Student: The target is an HAD hydrolase, family IIA, from Fusobacteriaceae.

Target sequence: MKDYKGYLFDIDGTIVLGDVLIPGAKEKIEELRKCGKKIGFYTNNSSKNPKSYIEKFTKLGIETELKEIITAGGVLADYLKNSCKDKKIFMVGTKDYKNYCKDLEIQIFDENDEFDFSEIDIVVVTLDSELNYKKLEIACKLLHRNVEYLAANEDLVYPVEDGVFLPDCKAICNIIELCTKKIPKYFGKPKKAMLDYALRNLNLLKDEVVIVGDRLYTDIASGYINGCDTILVLTGEAKRDSKSVYNPTYILDSIADI

Starting minibinder: QRIRLEDFYTDDDEDLVYGNVEVSARLLQAFLIGAAGDFDLDDFDTSGLSLSEQEVFDAFKEAAAEGDKEQVQAFEQFLRDFIERARQ

In silico complex, binder last:
């Protein structure tokens, strides 16, 4: 295996299953840090303030810094801050994520604000476990007004306990598409913007890192399409005999085998 | 409506687009498999596609079934060239 300077680890299916560490995951992360390797936690979540992952990892006994937490929500917020500074944004998202954006001085409006619809420049959709009809109504009305449309991640569903799946960001966007025929620009995995954000945060070059994950259409596609090496782990969604044009650079049974 | 090679382009963020539809990783796989002619597109799992992506997929599937092998090979080469550029 090539000697990488940095590792971008997906969280669910790679480091943890639910709230439980995958065997050997903590020890491997500690080993890599002792070898002077940089670590990124590389997730398509867009419902949480990235700081919440510091608390999650602390409870698991993994020390981490905010710059190592690379989320689709974080990438989108960075874009909004740097490329949309004076724009007025209507956001479909949780309170936690909206507050994160407000702390970055991004001008956010939501369903509880009074505003003239003609003042809104951008509709933004993220994973929203606090979704309601009012948010969808406003988003649809705004999008008929030819405003810019952005979304965090293009995951359709996410798994929870007992084999249950819940709607993710793209499912919310699909509801809006039924009404408006509008589709957003996405920012999370496998988009180049997500990888570029990770590389900047860690001060690494693309050929110095490897993406480690369990999903072919997000984790492996992120590397394959963007020319970054990948490790497929078999502790999550993908199986050894799974077929895809998105060929991993390496296949391992677990993160522990790195 | 017929799918046309000239309707593909890359946007300012180097994402592949067909008309006004940004091509997801799942849709891109469908194009590469279908262009190679080694897979029945009726069996392709479209559950991850948006409505607009589904329309593009349906148009591509119809064009592939019409059997212009040289045009299908040109689509495959274009898509592989896109991937090669994106990887650099």
């Amino acid at each position: 295996m090539k000697d990488y300077k940095g590792y971008l680890f997906d969280i669910d299916g790679t480091i943890v299953l639910g709230d439980v560490l995958i065997p050997g995951a903590k020890e491997k992360i500690e080993e890599l840090r002792k070898c002077g390797k940089k670590i990124g936690f590389y997730t398509n979540n867009s419902s949480k303030n990235p700081k919440s992952y510091i608390e999650k990892f602390t409870k698991l006994g993994i020390e981490t810094e905010l710059k190592e937490i690379i989320t689709a929500g974080g990438v989108l917020a960075d874009y909004l801050k740097n490329s949309c500074k004076d724009k007025k944004i209507f956001m479909v998202g949780t309170k936690d994520y909206k507050n994160y954006c407000k702390d970055l001085e991004i001008q956010i409006f939501d369903e509880n604000d009074e505003f003239d619809f003609s003042e809104i420049d951008i509709v933004v959709v993220t994973l929203d476990s606090e979704l309601n009809y009012k948010k969808l109504e406003i988003a649809c009305k705004l999008l008929h007004r030819n405003v810019e449309y952005l979304a965090a991640n293009e995951d359709l569903v996410y798994p929870v306990e007992d084999g249950v799946f819940l709607p993710d960001c793209k499912a919310i966007c699909n509801i809006i598409e039924l009404c408006t025929k509008k589709i957003p620009k996405y920012f999370g995995k496998p988009k180049k913007a997500m990888l570029d954000y990770a590389l900047r945060n860690l001060n690494l070059l693309k050929d110095e890192v490897v993406i480690v994950g369990d999903r072919l259409y997000t984790d492996i596609a992120s590397g394959y399409i963007n020319g970054c090496d990948t490790i497929l782990v078999l502790t999550g969604e993908a199986k050894r005999d799974s077929k895809s044009v998105y060929n991993p650079t390496y296949i391992l049974d677990s993160i522990a085998d790195i | 409506q017929r799918i046309r090679l000239e309707d593909f382009y890359t946007d300012d963020d180097e994402d592949l687009v067909y008309g006004n539809v940004e091509v997801s990783a799942r849709l891109l796989q469908a194009f590469l498999i279908g262009a190679a002619g080694d897979f029945d597109l009726d069996d392709f799992d479209t559950s991850g596609l948006s409505l607009s992506e589904q329309e593009v997929f349906d148009a591509f599937k119809e064009a592939a079934a019409e059997g212009d092998k040289e045009q299908v090979q040109a689509f495959e080469q274009f898509l592989r060239d896109f991937i090669e550029r994106a990887r650099q």

Tutor: All structures and effects on binding here are computed by a prediction model, not measured.

Student: What does D13Y do to the binder?

Tutor: Asp13, in a loop, forms a salt bridge with target Lys185. The variant ranks worse than the start, and the model cannot place it reliably. Tyrosine probably suffers for lacking the negative charge that pairs with lysine.

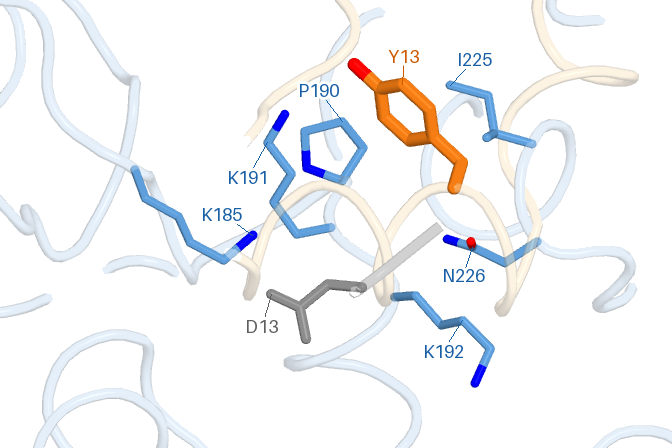
D13Y overlaid on the earlier pose, with the old side chain gray, the new one orange and target residues, including Lys185, blue. Throughout, dashed lines are the polar contacts of just the one model drawn; the description keeps to bonds found in a majority of the models.

Student: What about V23I?

Tutor: Loop residue Val23 only grazes target Lys191. The ranking is essentially unchanged, so valine stays. Isoleucine grazes the same lysine, and its extra carbon seems to add little. Elsewhere, binder Arg87 stops resting against target Tyr224.

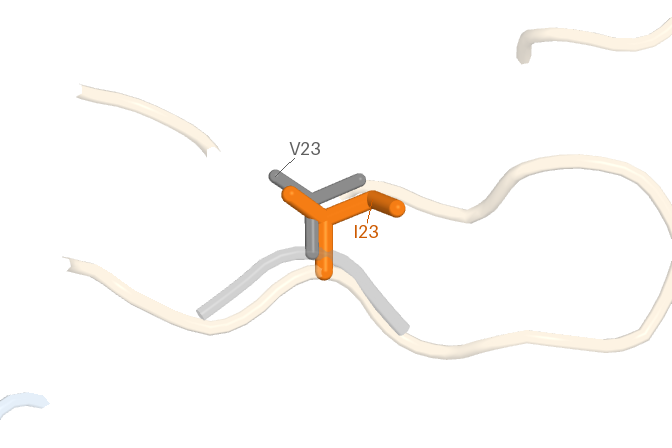
V23I, with no target residue near enough to draw.

Student: And E22P, next door?

Tutor: Glu22 makes a salt bridge with target Lys191. The replacement is a predicted gain and becomes the best design so far. Pro22 sits against target Ile183, and the backbone of binder Gln88 gains a hydrogen bond to target Lys206. Nonpolar contact and a stiffer loop may outweigh the lost charge pair.

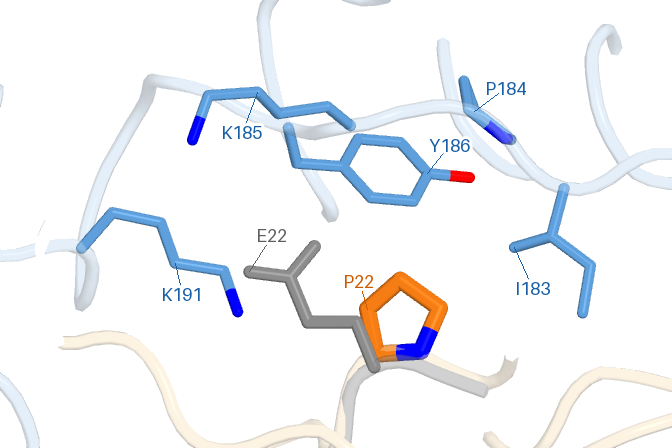
E22P with target Ile183, Pro184 and Lys191.

Student: With Pro22 in place, how does L28E fare?

Tutor: Leu28, on helix 1, lies against target Ile225. Computed binding goes down sharply, and no dependable bound arrangement emerges. Pressing a charge against a hydrophobic side chain is likely costly.

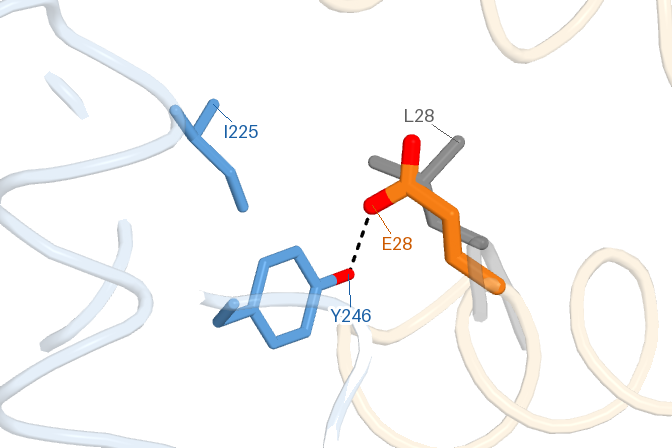
L28E beside target Ile225 and Tyr246.

Student: What happens with Q29H?

Tutor: Gln29, also on helix 1, nestles against target Tyr217, Ser244, Val245 and Tyr246. It hydrogen-bonds to Tyr217, Ser244 and the Val245 backbone, while its own backbone bonds to Tyr246. The variant ranks about level, so glutamine stays. Histidine keeps the packing and the bonds to Val245 and Tyr246, which may be enough, although binder Leu28 loses its contact with target Ile225, and binder Gln88 its new bond.

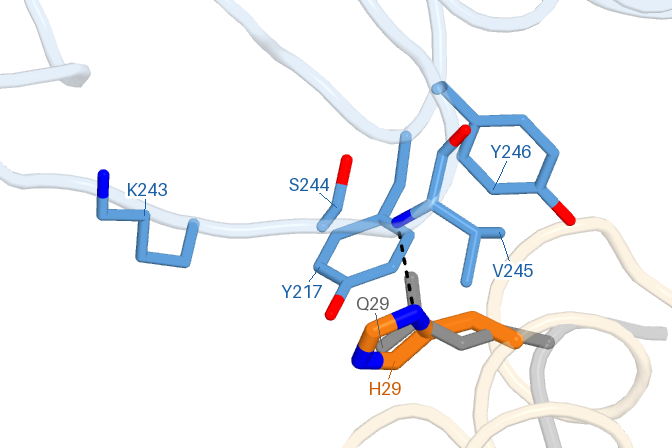
Q29H among target Tyr217, Ser244, Val245 and Tyr246.

Student: How about V21I?

Tutor: Val21, in a loop, leans on target Ile183. Predicted binding hardly moves, and the replacement is not kept. Isoleucine makes the same contact, suggesting that either branched hydrophobic side chain serves.

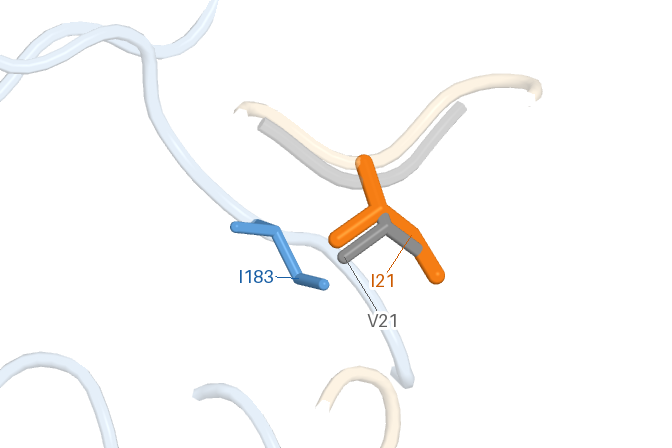
V21I next to target Ile183.

Student: What does E53Y do?

Tutor: Glu53, on helix 2, forms a salt bridge with target Lys170. The variant is far inferior by the score, and its placement is uncertain. The charge pair probably matters, and a bulky neutral ring cannot supply it.

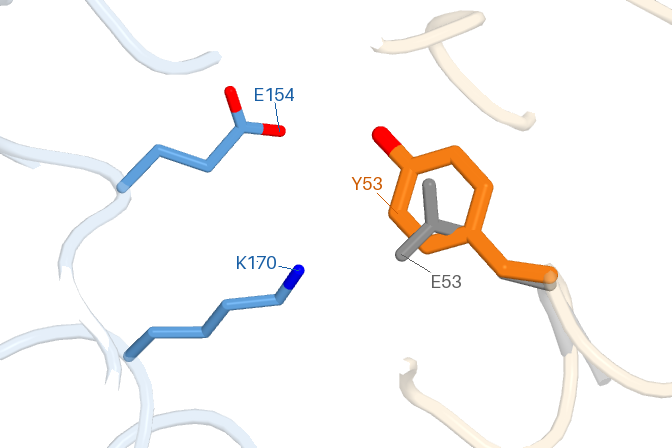
E53Y superimposed on the earlier pose, with target Glu154 and Lys170.

Student: And S50V?

Tutor: Loop residue Ser50 just brushes target Lys170, Asn174 and Glu177. The predicted loss is large, with no trustworthy bound structure. Such light contacts do not explain it, though the loop may need a small polar residue.

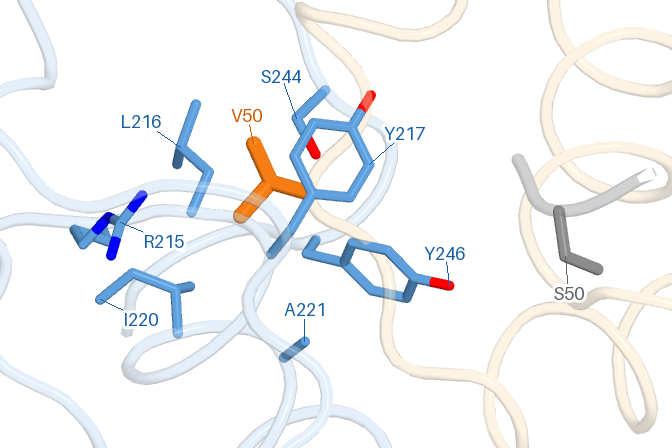
S50V laid onto the earlier pose, with target residues including Arg215, Tyr217 and Tyr246.

Student: What about its neighbor, L49F?

Tutor: Leu49 has only a glancing contact with target Lys170. This variant ranks far better and becomes the best design so far. Phe49 itself makes no consistent target contact. Elsewhere, binder Asp15 now meets target Lys191 and hydrogen-bonds to the backbone of target Lys192, and the backbone of binder Val23 bonds to Lys191. Bonds from binder Gln29 and Leu51 to target Ser244 and Glu177, respectively, disappear. The benefit may be indirect, through how the binder settles.

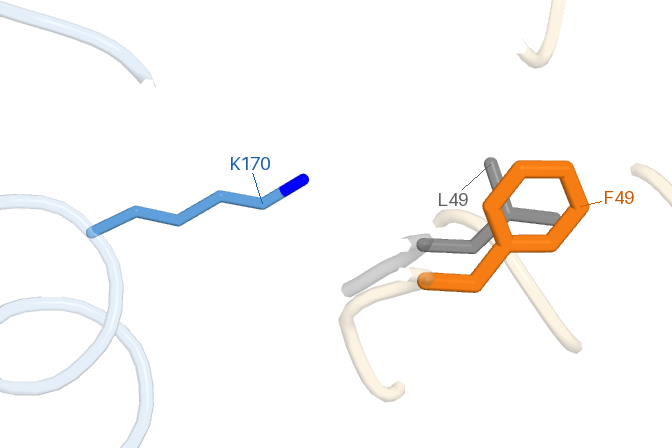
L49F with target Lys170.

Student: What does L28E do with both Pro22 and Phe49 present?

Tutor: Leu28 still rests on target Ile225. The replacement is again predicted to weaken binding greatly, leaving no reliable placement. That supports a need for nonpolar contact here.

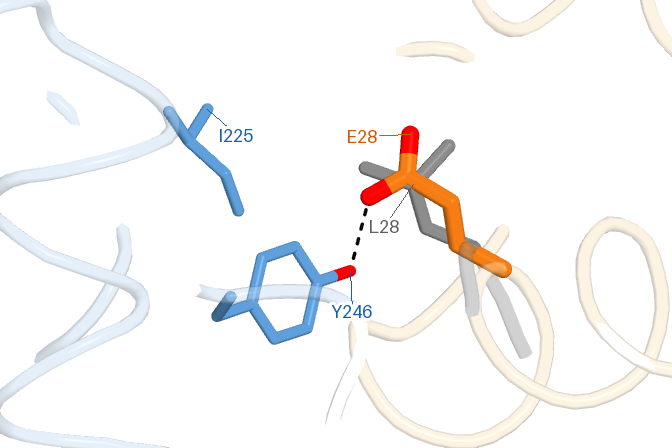
L28E in the Phe49 design, with target Ile225 and Tyr246.

Student: How does S24A compare?

Tutor: Ser24, in a loop, lightly contacts target Glu154. The variant ranks far worse, and the model is unsure where it sits. The missing hydroxyl might support the loop's shape, but the contacts alone give no explanation.

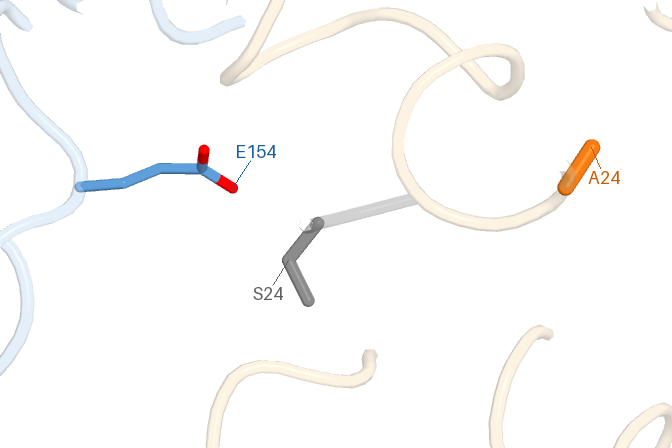
S24A overlaid on the earlier pose, with target Glu154.

Student: And D13M?

Tutor: Asp13 still pairs with target Lys185. Computed binding goes down steeply, without a convincing bound arrangement. Flexible methionine and aromatic tyrosine both lose here, which points to the missing charge, though their bulk could contribute.

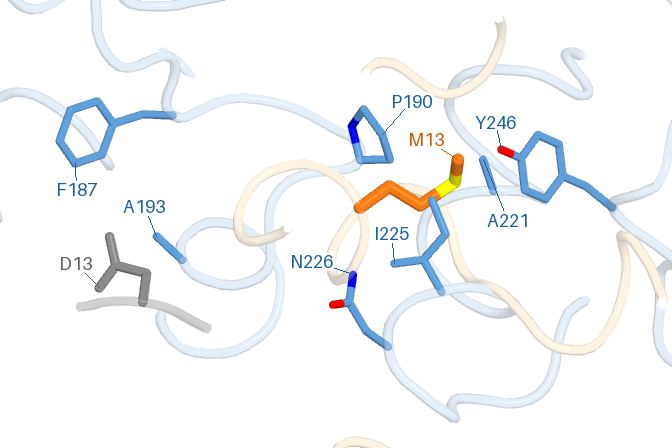
D13M superimposed on the earlier pose, with target residues including Phe187, Pro190 and Ile225.

Student: What comes of Q29M?

Tutor: Gln29 retains its packing, and its side chain hydrogen-bonds to target Tyr217 and the Val245 backbone. The result is a large predicted loss. Methionine fills the same site but makes neither bond, so packing alone seems insufficient. The hydrogen bonds that binder Asp15 and Val23 gained with Phe49 also vanish.

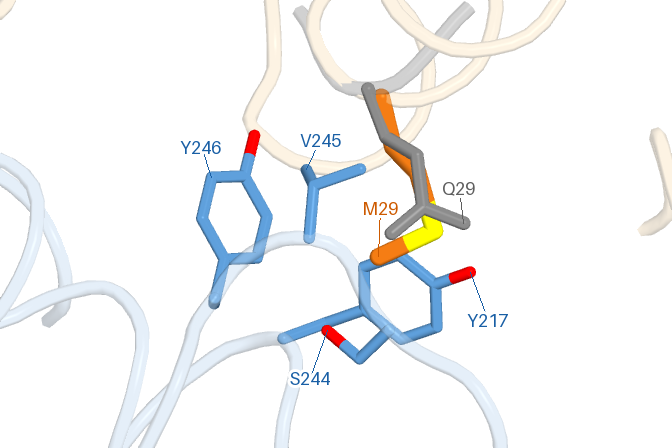
Q29M amid target Tyr217, Ser244, Val245 and Tyr246.

Student: And a ring there, Q29F?

Tutor: This replaces the same glutamine, bonded to target Tyr217, Val245 and Tyr246. It is far inferior by the score. Phenylalanine keeps the packing but none of those bonds, again suggesting a need for polar atoms. Binder Arg87 gains contact with target Ile225, but binder Glu14 leaves target Lys192, and the same Asp15 and Val23 bonds go.

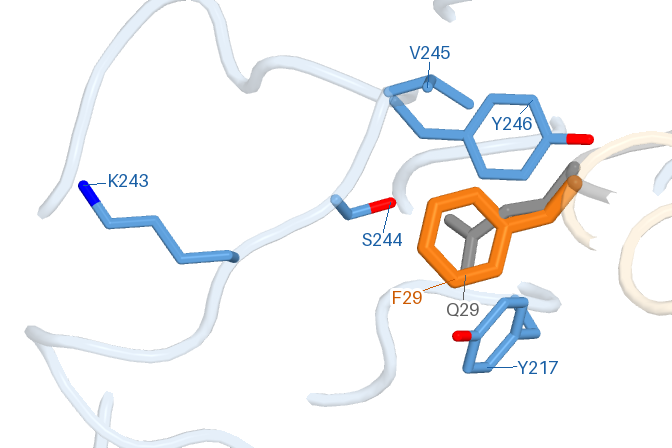
Q29F with target Tyr217 and Lys243 through Tyr246.

Student: What about Q29E?

Tutor: The comparison is again with Gln29, held between target Tyr217 and the Ser244 to Tyr246 loop. Glutamate is predicted to strengthen binding and joins the best design so far. Similar in shape, it preserves the packing and hydrogen bonds. Unchanged contacts cannot explain the gain, though a charged group may accept stronger hydrogen bonds.

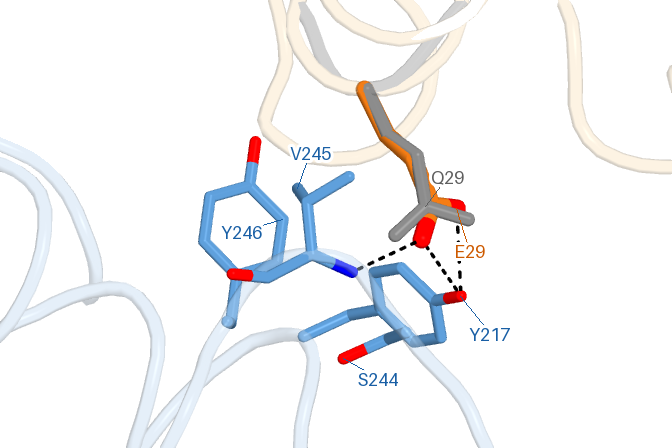
Q29E beside target Tyr217, Ser244, Val245 and Tyr246.

Student: What does V72M do?

Tutor: Val72, on helix 3, has no persistent contact with the target. The variant is superior by the score and is carried forward. Met72 has no such contact either, so the cause is unclear, perhaps packing within the binder.

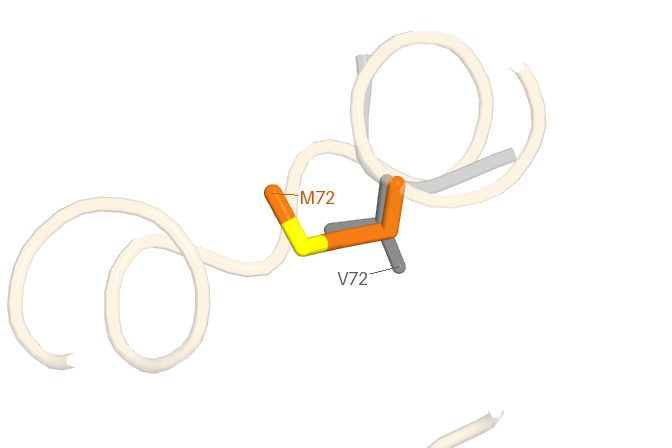
V72M, with no target residue close enough to show.

Student: And P22V?

Tutor: Pro22 lies against target Ile183. The variant ranks far worse, so proline stays. Valine leaves Ile183 and only skims target Lys191. Some contacts appear, including a salt bridge from binder Asp15 to that lysine, but binder Asp11 loses its bridge to target Lys185, and binder Asp15 and Val23 lose their hydrogen bonds. Since glutamate also trails proline, the ring's restraint on the backbone may be what counts.

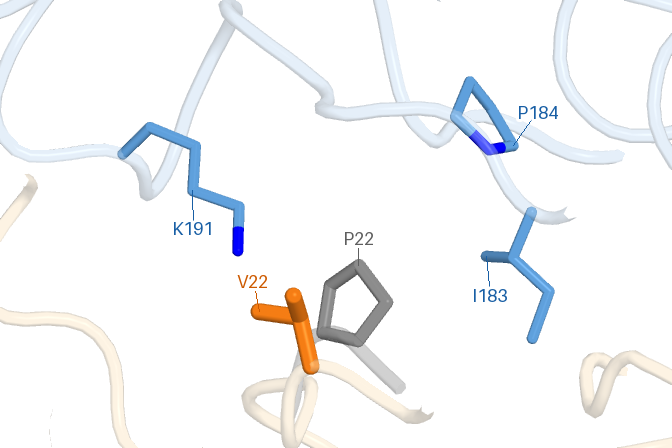
P22V with target Ile183, Pro184 and Lys191.

Student: Which design is best overall?

Tutor: The one carrying E22P/Q29E/L49F/V72M, which ranks far better than the start and has a confidently predicted interface.

Its sequence: QRIRLEDFYTDDDEDLVYGNVPVSARLLEAFLIGAAGDFDLDDFDTSGFSLSEQEVFDAFKEAAAEGDKEQMQAFEQFLRDFIERARQ

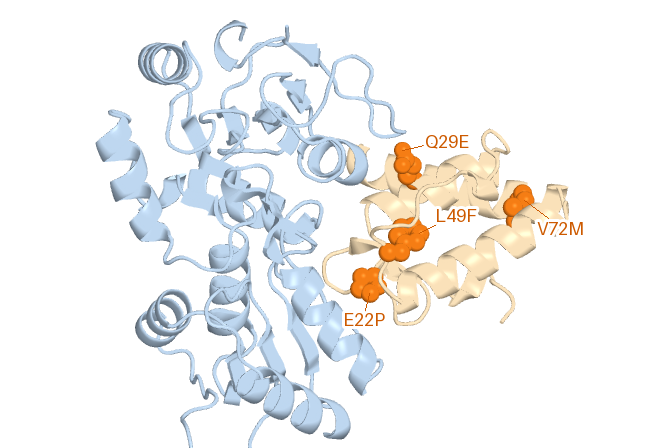
The whole final complex, with the target pale blue, the binder pale orange and side chains that differ from the start as orange spheres.

Student: So what does this target want from a binder?

Tutor: The predictions favor acidic side chains facing its lysines: binder Asp11 and Asp13 at target Lys185, and binder Glu53 at target Lys170. They favor nonpolar contact at its isoleucines, with binder Pro22 on target Ile183 and binder Leu28 on target Ile225. Binder Phe82 and Ile83 also cover Ile225, and binder Ser52 hydrogen-bonds to target Glu177, though no variant tests these or Asp11.

At binder position 29, they favor a polar side chain that both packs and bonds to the backbone of target Val245. Glutamate does best, while histidine roughly matches glutamine in an earlier design. Binder Phe49 and Met72 help without lasting target contact.

The binder replacements to avoid, by these predictions, are bulky neutral residues at 13 or 53, glutamate at 28, hydrophobic residues at 29, valine in place of Pro22, and nonpolar substitutes for Ser24 or Ser50, however lightly those serines meet the target.